A tryptophan on a loop, among phenylalanines, histidines and several basic side chains, marks this site on the target, 2,4-dihydroxyhept-2-ene-1,7-dioic acid aldolase from Comamonadaceae.

Target sequence: MMRREGHVPTPEASRYLQRLCYHFTRKIRVDYDEHRGEAHFPWGLCVLRADSEALHFDCSAEDDASLARVQFAIDSHVELFSRKSPVAVSWQPVQTG

Starting minibinder, 63 residues: MTFKEILLIIIEELASELIWIIAEHNLIGDKSPKGSKKRKEAYRKYHFYLALYKFFMSILKNN

Computed backbone of the complex, before any changes:
């Protein structure tokens, strides 16, 4: 099991969480509220958590390729939704389990 | 909702669809099987949405 944590520093973490999760529901199952989300990608899982300082991502998948697909979907949508005030996910090193 | 806001929503939806096509079909780089029927269909779908995206972007830039 491959895992990777990331975050976006923002005072609008809950707004971003809800926007991302709402958008993802068009393609995958997502269980979410204002503070936490679970996005069930075909390639893995992402748990989203919003606090007052950042939006946090905890991604997991069976292998590197699947994890990269989860990360790509997240990175691309974060970039898309922040076009006017660009932000990007800061990812920590991959963790093996 | 303004005309510009509607255009941005459409463009955002098209961009997201392109993201999903790439992620679902692994079109980044040369990792997808060459010549497969599914890969050809994915590239055709990708270019269709890309053409629509470019069309609406040109409208946004001209308004």
């Amino acid at each position: 099991m491959m895992r990777r944590e990331g975050h976006v520093p923002t005072p609008e973490a809950s707004r971003y969480l809800q926007r991302l999760c709402y958008h993802f529901t068009r393609k995958i199952r997502v269980d979410y509220d204002e503070h936490r989300g679970e996005a069930h990608f075909p390639w893995g899982l992402c748990v989203l958590r919003a606090d007052s300082e950042a939006l946090h991502f905890d991604c997991s998948a069976e292998d590197d390729a699947s994890l990269a697909r989860v990360q790509f979907a997240i990175d691309s949508h974060v970039e898309l939704f922040s076009r006017k005030s660009p932000v990007a996910v800061s990812w920590q090193p991959v963790q093996t389990g | 909702m303004t005309f510009k806001e509607i255009l941005l929503i459409i463009i955002e939806e098209l961009a997201s669809e392109l993201i999903w096509i790439i992620a679902e079909h692994n079109l980044i780089g040369d990792k997808s099987p060459k010549g497969s029927k599914k890969r050809k269909e994915a590239y055709r779908k990708y270019h269709f949405y890309l053409a629509l995206y470019k069309f609406f972007m040109s409208i946004l830039k001209n308004n």

The binder's first helix lies across the site. Its W20 sits among target F24, K27, I28, F41, W43 and H77, while its acidic E12, E13 and E17 pair with target R19, R26 and K27. All structures and binding effects here are computed, so treat them as plausible estimates rather than measurements. Each round tests one swap in the current lead, the best binder so far.

## Round 1: A23L

What does A23L do in the first helix? Predicted binding is weaker. Leucine keeps alanine's contacts with target W43 and F72 and adds packing against R69 and A73, but binder I19 loses touch with target F72. The extra bulk may displace a useful neighbour.

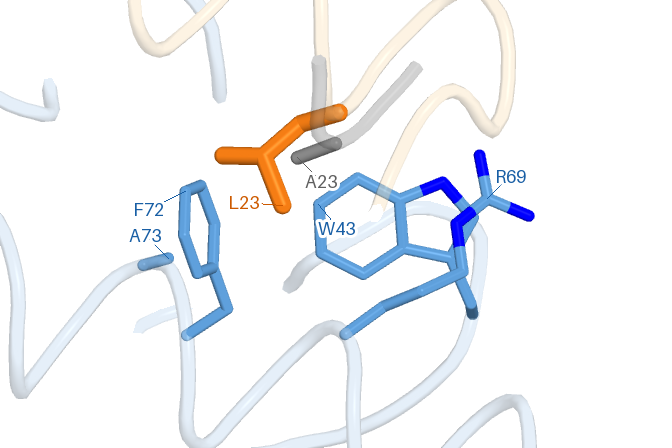
A23L beside target W43, R69, F72 and A73, with the old side chain gray, the new one orange and target residues blue. These views use one predicted model apiece and draw its polar contacts as dashes; only those that persist from model to model count as bonds in the text.

## Round 2: E13D

How does the shorter acid of E13D fare? It outperforms in silico and becomes the current lead. Both acids form a salt bridge with target R26, so the gain may lie elsewhere. Some packing is lost, but binder E12 now pairs with target R83, binder N26 hydrogen-bonds to target R69, and binder L27 meets target W43.

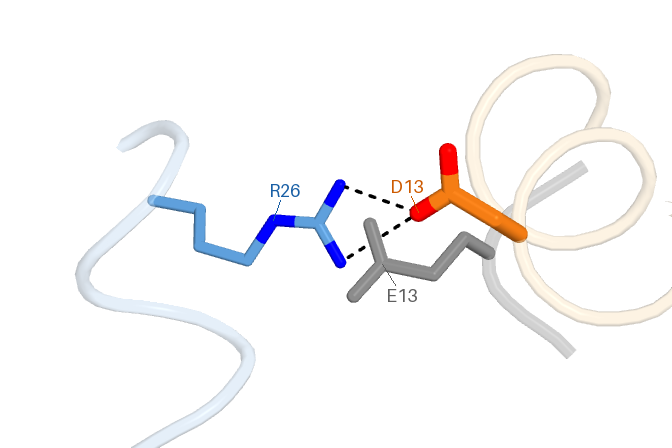
E13D beside target R26.

## Round 3: A23L

What does A23L do with binder D13 in place? Predicted binding is far weaker. Leucine again adds target R69 and A73 to alanine's partners, but the binder shifts, and its S16 loses a hydrogen bond to target H23. This spot seems to have little spare room.

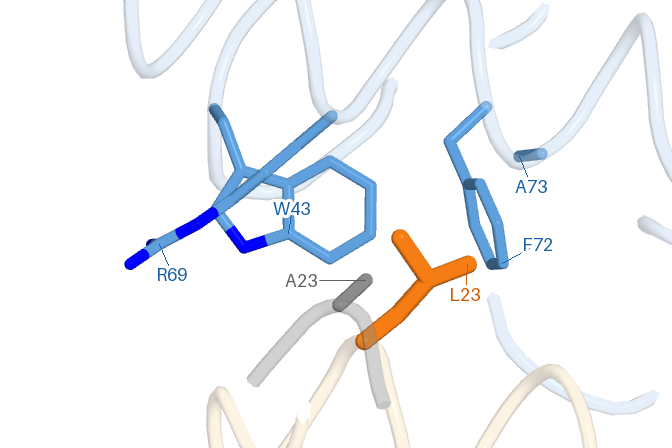
A23L beside target W43, R69, F72 and A73.

## Round 4: Y53F

What follows when Y53F removes a hydroxyl from the second helix? The design is a poorer predicted binder. Tyrosine hydrogen-bonds to target E79, whereas phenylalanine finds no lasting partner, suggesting that the hydroxyl ties this ring to the target.

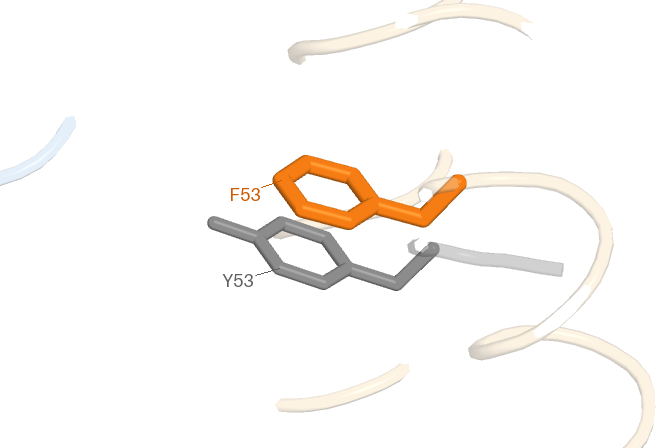
Y53F, with the old binder overlaid on the new pose.

## Round 5: K31H

Does K31H, in the first helix, make a difference? Predicted binding is about the same, and lysine stays. Its salt bridges to target E62 and D63 vanish with histidine, which makes no consistent contact, so they probably contribute little.

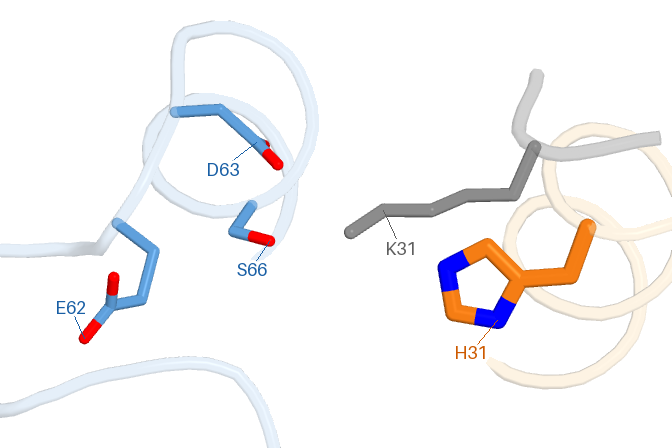
K31H beside target E62, D63 and S66.

## Round 6: K31R

And K31R, which keeps the positive charge? It roughly ties in silico and is not adopted. Arginine retains the bridge to target D63 and trades E62 for a hydrogen bond to S66. The position appears tolerant.

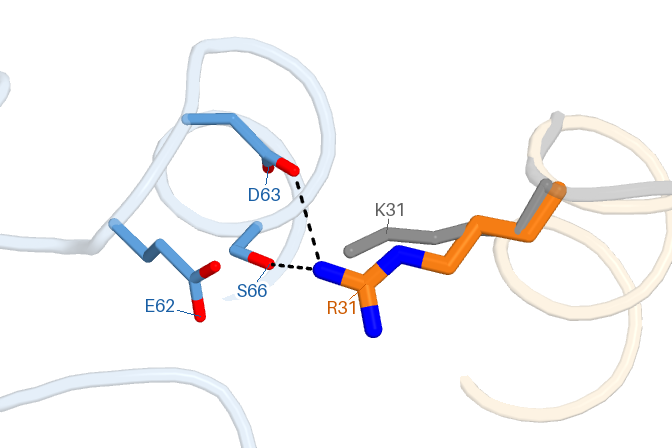
K31R beside target E62, D63 and S66.

## Round 7: D30P

How does the first helix take D30P? The swap is predicted to destabilize the complex. Aspartate's salt bridge to target R69 goes, proline offers no steady replacement, and binder N26 loses its hydrogen bond to the same arginine. Lacking a backbone NH, proline may also disturb the helix.

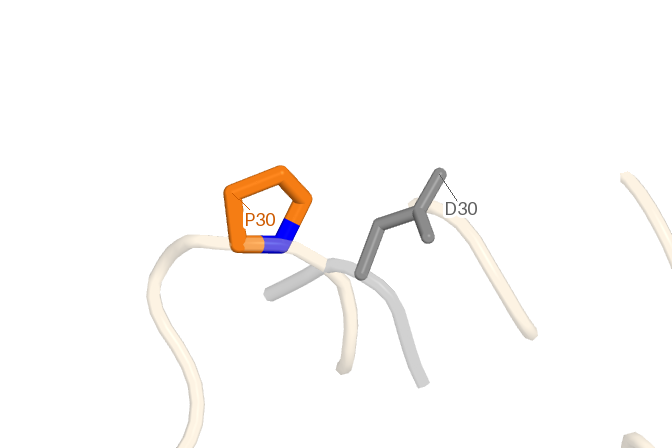
D30P, with the old binder overlaid on the new pose.

## Round 8: I19Q

What happens when I19Q introduces a polar amide? The design underperforms badly in silico. Isoleucine rests against target F72, S76 and H77; with glutamine, the binder cannot be placed reliably. Lost hydrophobic packing is a plausible cause, though there are no trustworthy new contacts to check.

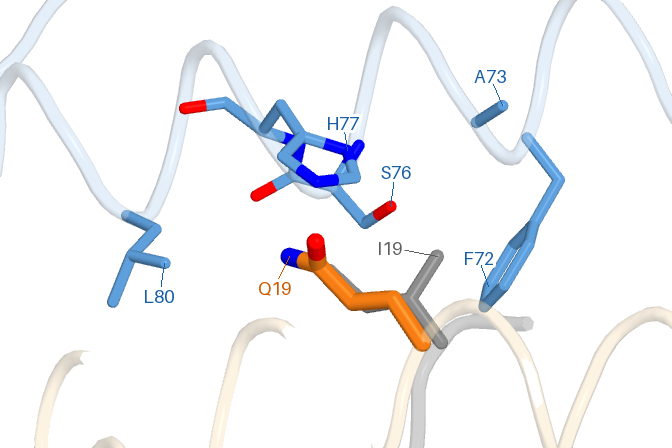
I19Q with target F72, A73, S76, H77 and L80.

## Round 9: I19M

What about I19M, which stays hydrophobic? Predicted binding is much weaker. Methionine still touches target F72 and H77 and exchanges S76 for A73, which hardly explains so large a drop. Isoleucine's compact, branched shape may matter as well as its oiliness.

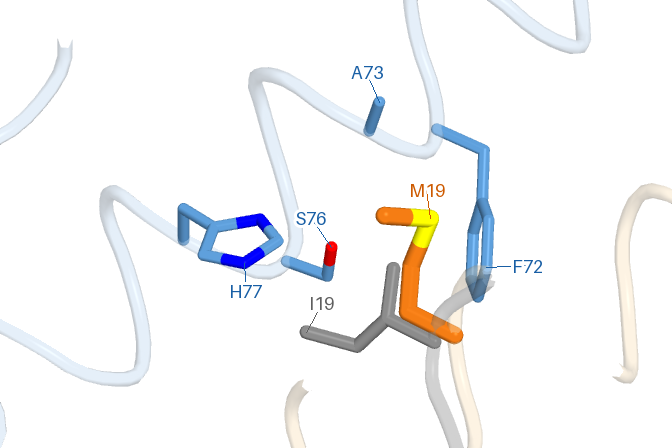
I19M beside target F72, A73, S76 and H77.

## Round 10: L60Y

What does L60Y do late in the second helix? It yields a poorer predicted binder. Leucine leans on target R83, while tyrosine holds no stable contact. Far away, binder L27 loses target W43, A65 and R69, hinting that the ring alters how the binder sits.

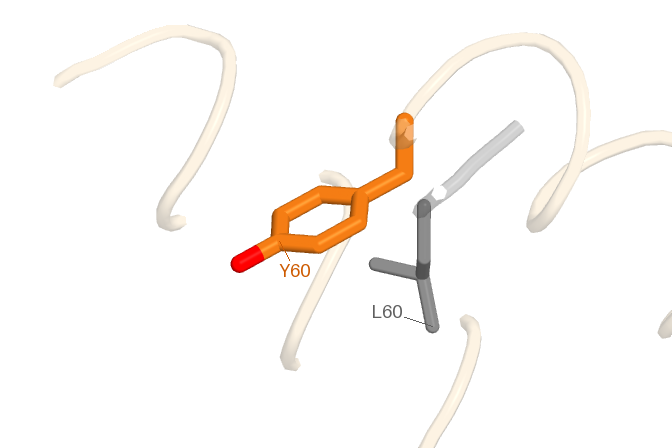
L60Y, with the old binder overlaid on the new pose.

## Round 11: S16Y

How does S16Y fare in the middle of the first helix? Predicted binding is stronger, and the swap joins D13 in the current lead. Serine hydrogen-bonds to target H23 and H77; tyrosine instead packs against both and reaches L80 and F81. A broad ring probably covers this aromatic, partly hydrophobic patch better.

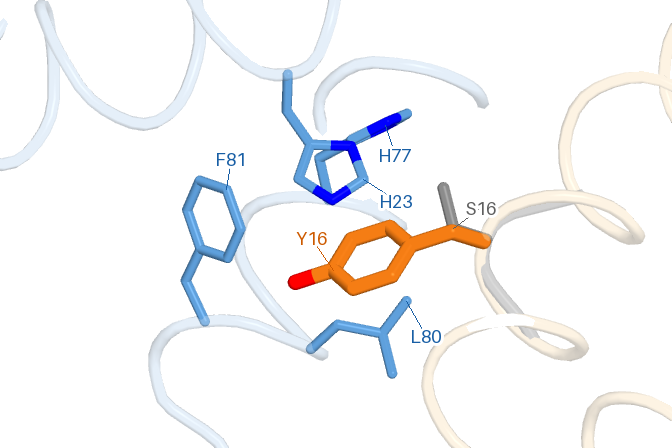
S16Y beside target H23, H77, L80 and F81.

## Round 12: L60D

What comes of adding an acid with L60D? The swap is predicted to destabilize the complex severely. Aspartate gains a salt bridge to target R83, but leucine's backbone hydrogen bond to target K84 disappears, as does the bridge from binder K61 to target E79. One new charge pair apparently cannot repay those losses.

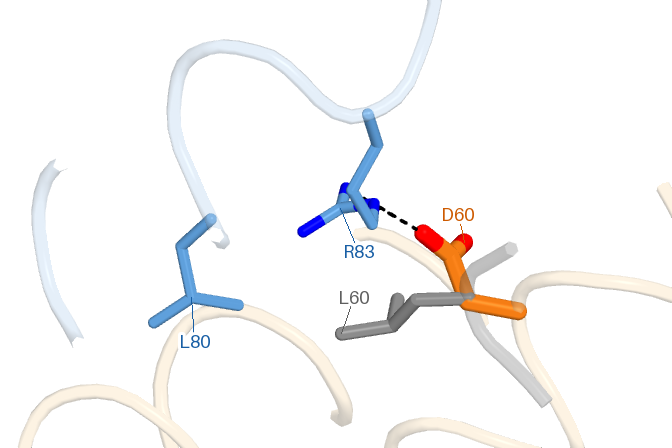
L60D beside target L80 and R83.

## Round 13: Y16R

How does Y16R, trading a ring for a charge, compare? It gives a far poorer predicted binder. Arginine keeps tyrosine's contacts with target H23 and L80 but loses H77 and F81. It also brings positive charge close to target R26, where repulsion is likely.

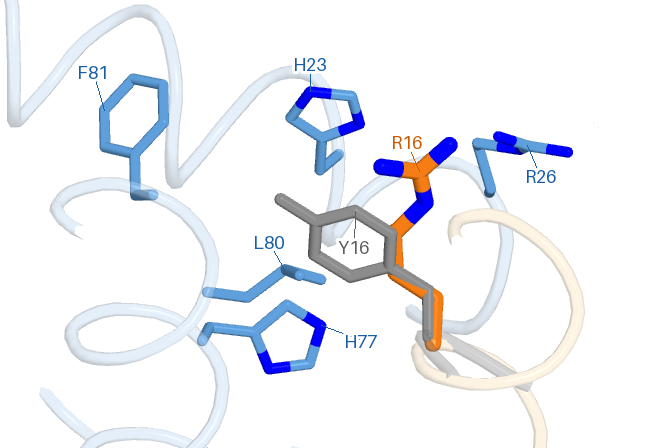
Y16R beside target H23, R26, H77, L80 and F81.

## Round 14: A15F

What is the effect of enlarging a side chain with A15F? Predicted binding weakens sharply. Alanine sits against target L80, and with phenylalanine no dependable arrangement of the complex emerges. The ring may simply not fit.

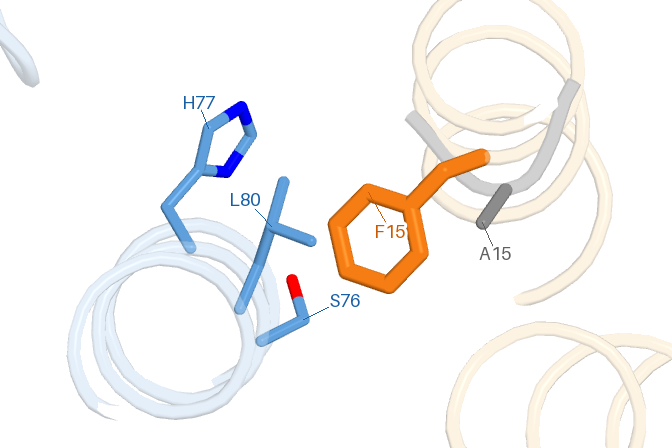
A15F with target S76, H77 and L80.

## Round 15: W20Y

What does the smaller aromatic of W20Y do? It outperforms in silico and is carried forward with D13 and Y16. Tyrosine keeps target K27, F41, W43 and H77 but gives up F24 and I28. Meanwhile binder E17 settles against target K27, and binder Y53 hydrogen-bonds to the backbone of target S76. The smaller ring may let both helices seat better.

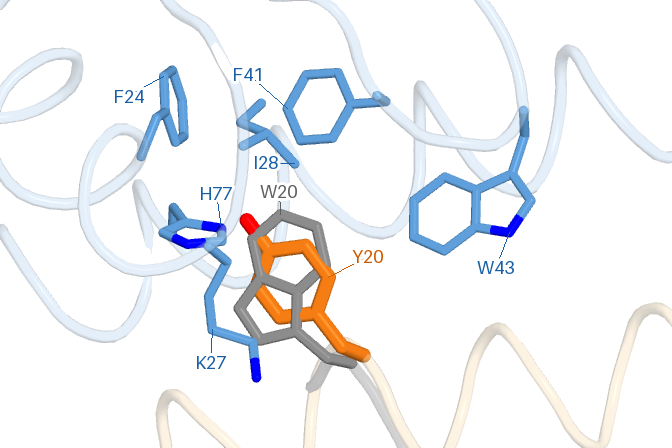
W20Y beside target F24, K27, I28, F41, W43 and H77.

## Round 16: E17W

What changes when E17W replaces an acid with a large ring? Predicted binding is essentially unchanged, so glutamate stays. Tryptophan still lies against target K27 but cannot form the salt bridge. A new hydrogen bond from binder Y20 to target H77 may offset that loss.

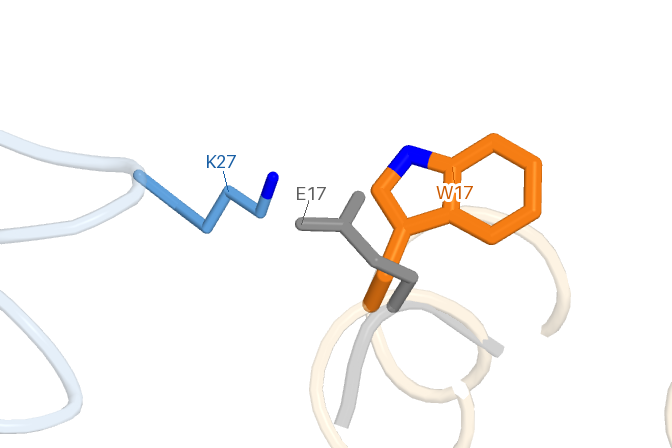
E17W beside target K27.

## What this target wants

The best design carries E13D, S16Y and W20Y. It is a far better predicted binder than the start, with a confidently modelled interface.

Final sequence: MTFKEILLIIIEDLAYELIYIIAEHNLIGDKSPKGSKKRKEAYRKYHFYLALYKFFMSILKNN

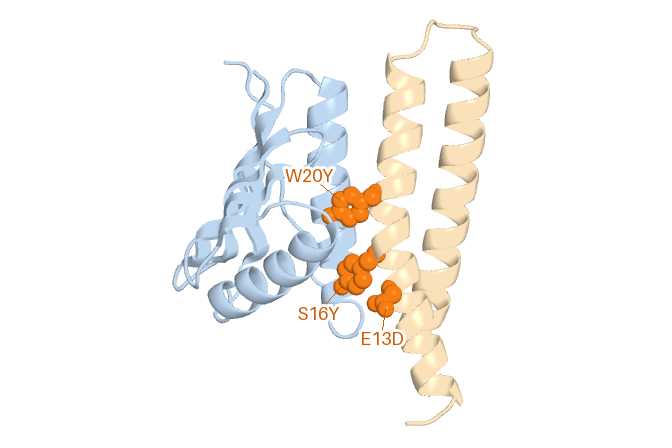
The final complex, with the target pale blue, the binder pale orange and side chains that differ from the start as orange spheres.

The predictions favor a first helix with tyrosines at binder positions 16 and 20, one covering target H23, H77 and L80, the other K27, F41, W43 and H77. Alongside them, they favor isoleucine at binder 19, against target F72 and H77, and small alanines at binder 15 and 23.

Around this core, they favor acids facing arginines: binder D13 with target R26, and binder D30 with target R69. On the second helix, they favor keeping the Y53 hydroxyl for target E79, and leucine at 60 near target R83 and K84. Binder positions 17 and 31 tolerate the swaps tried.

In the binder, the predictions argue against bulky side chains at 15 or 23, arginine at 16, glutamine or methionine at 19, proline at 30, phenylalanine at 53, and tyrosine or aspartate at 60.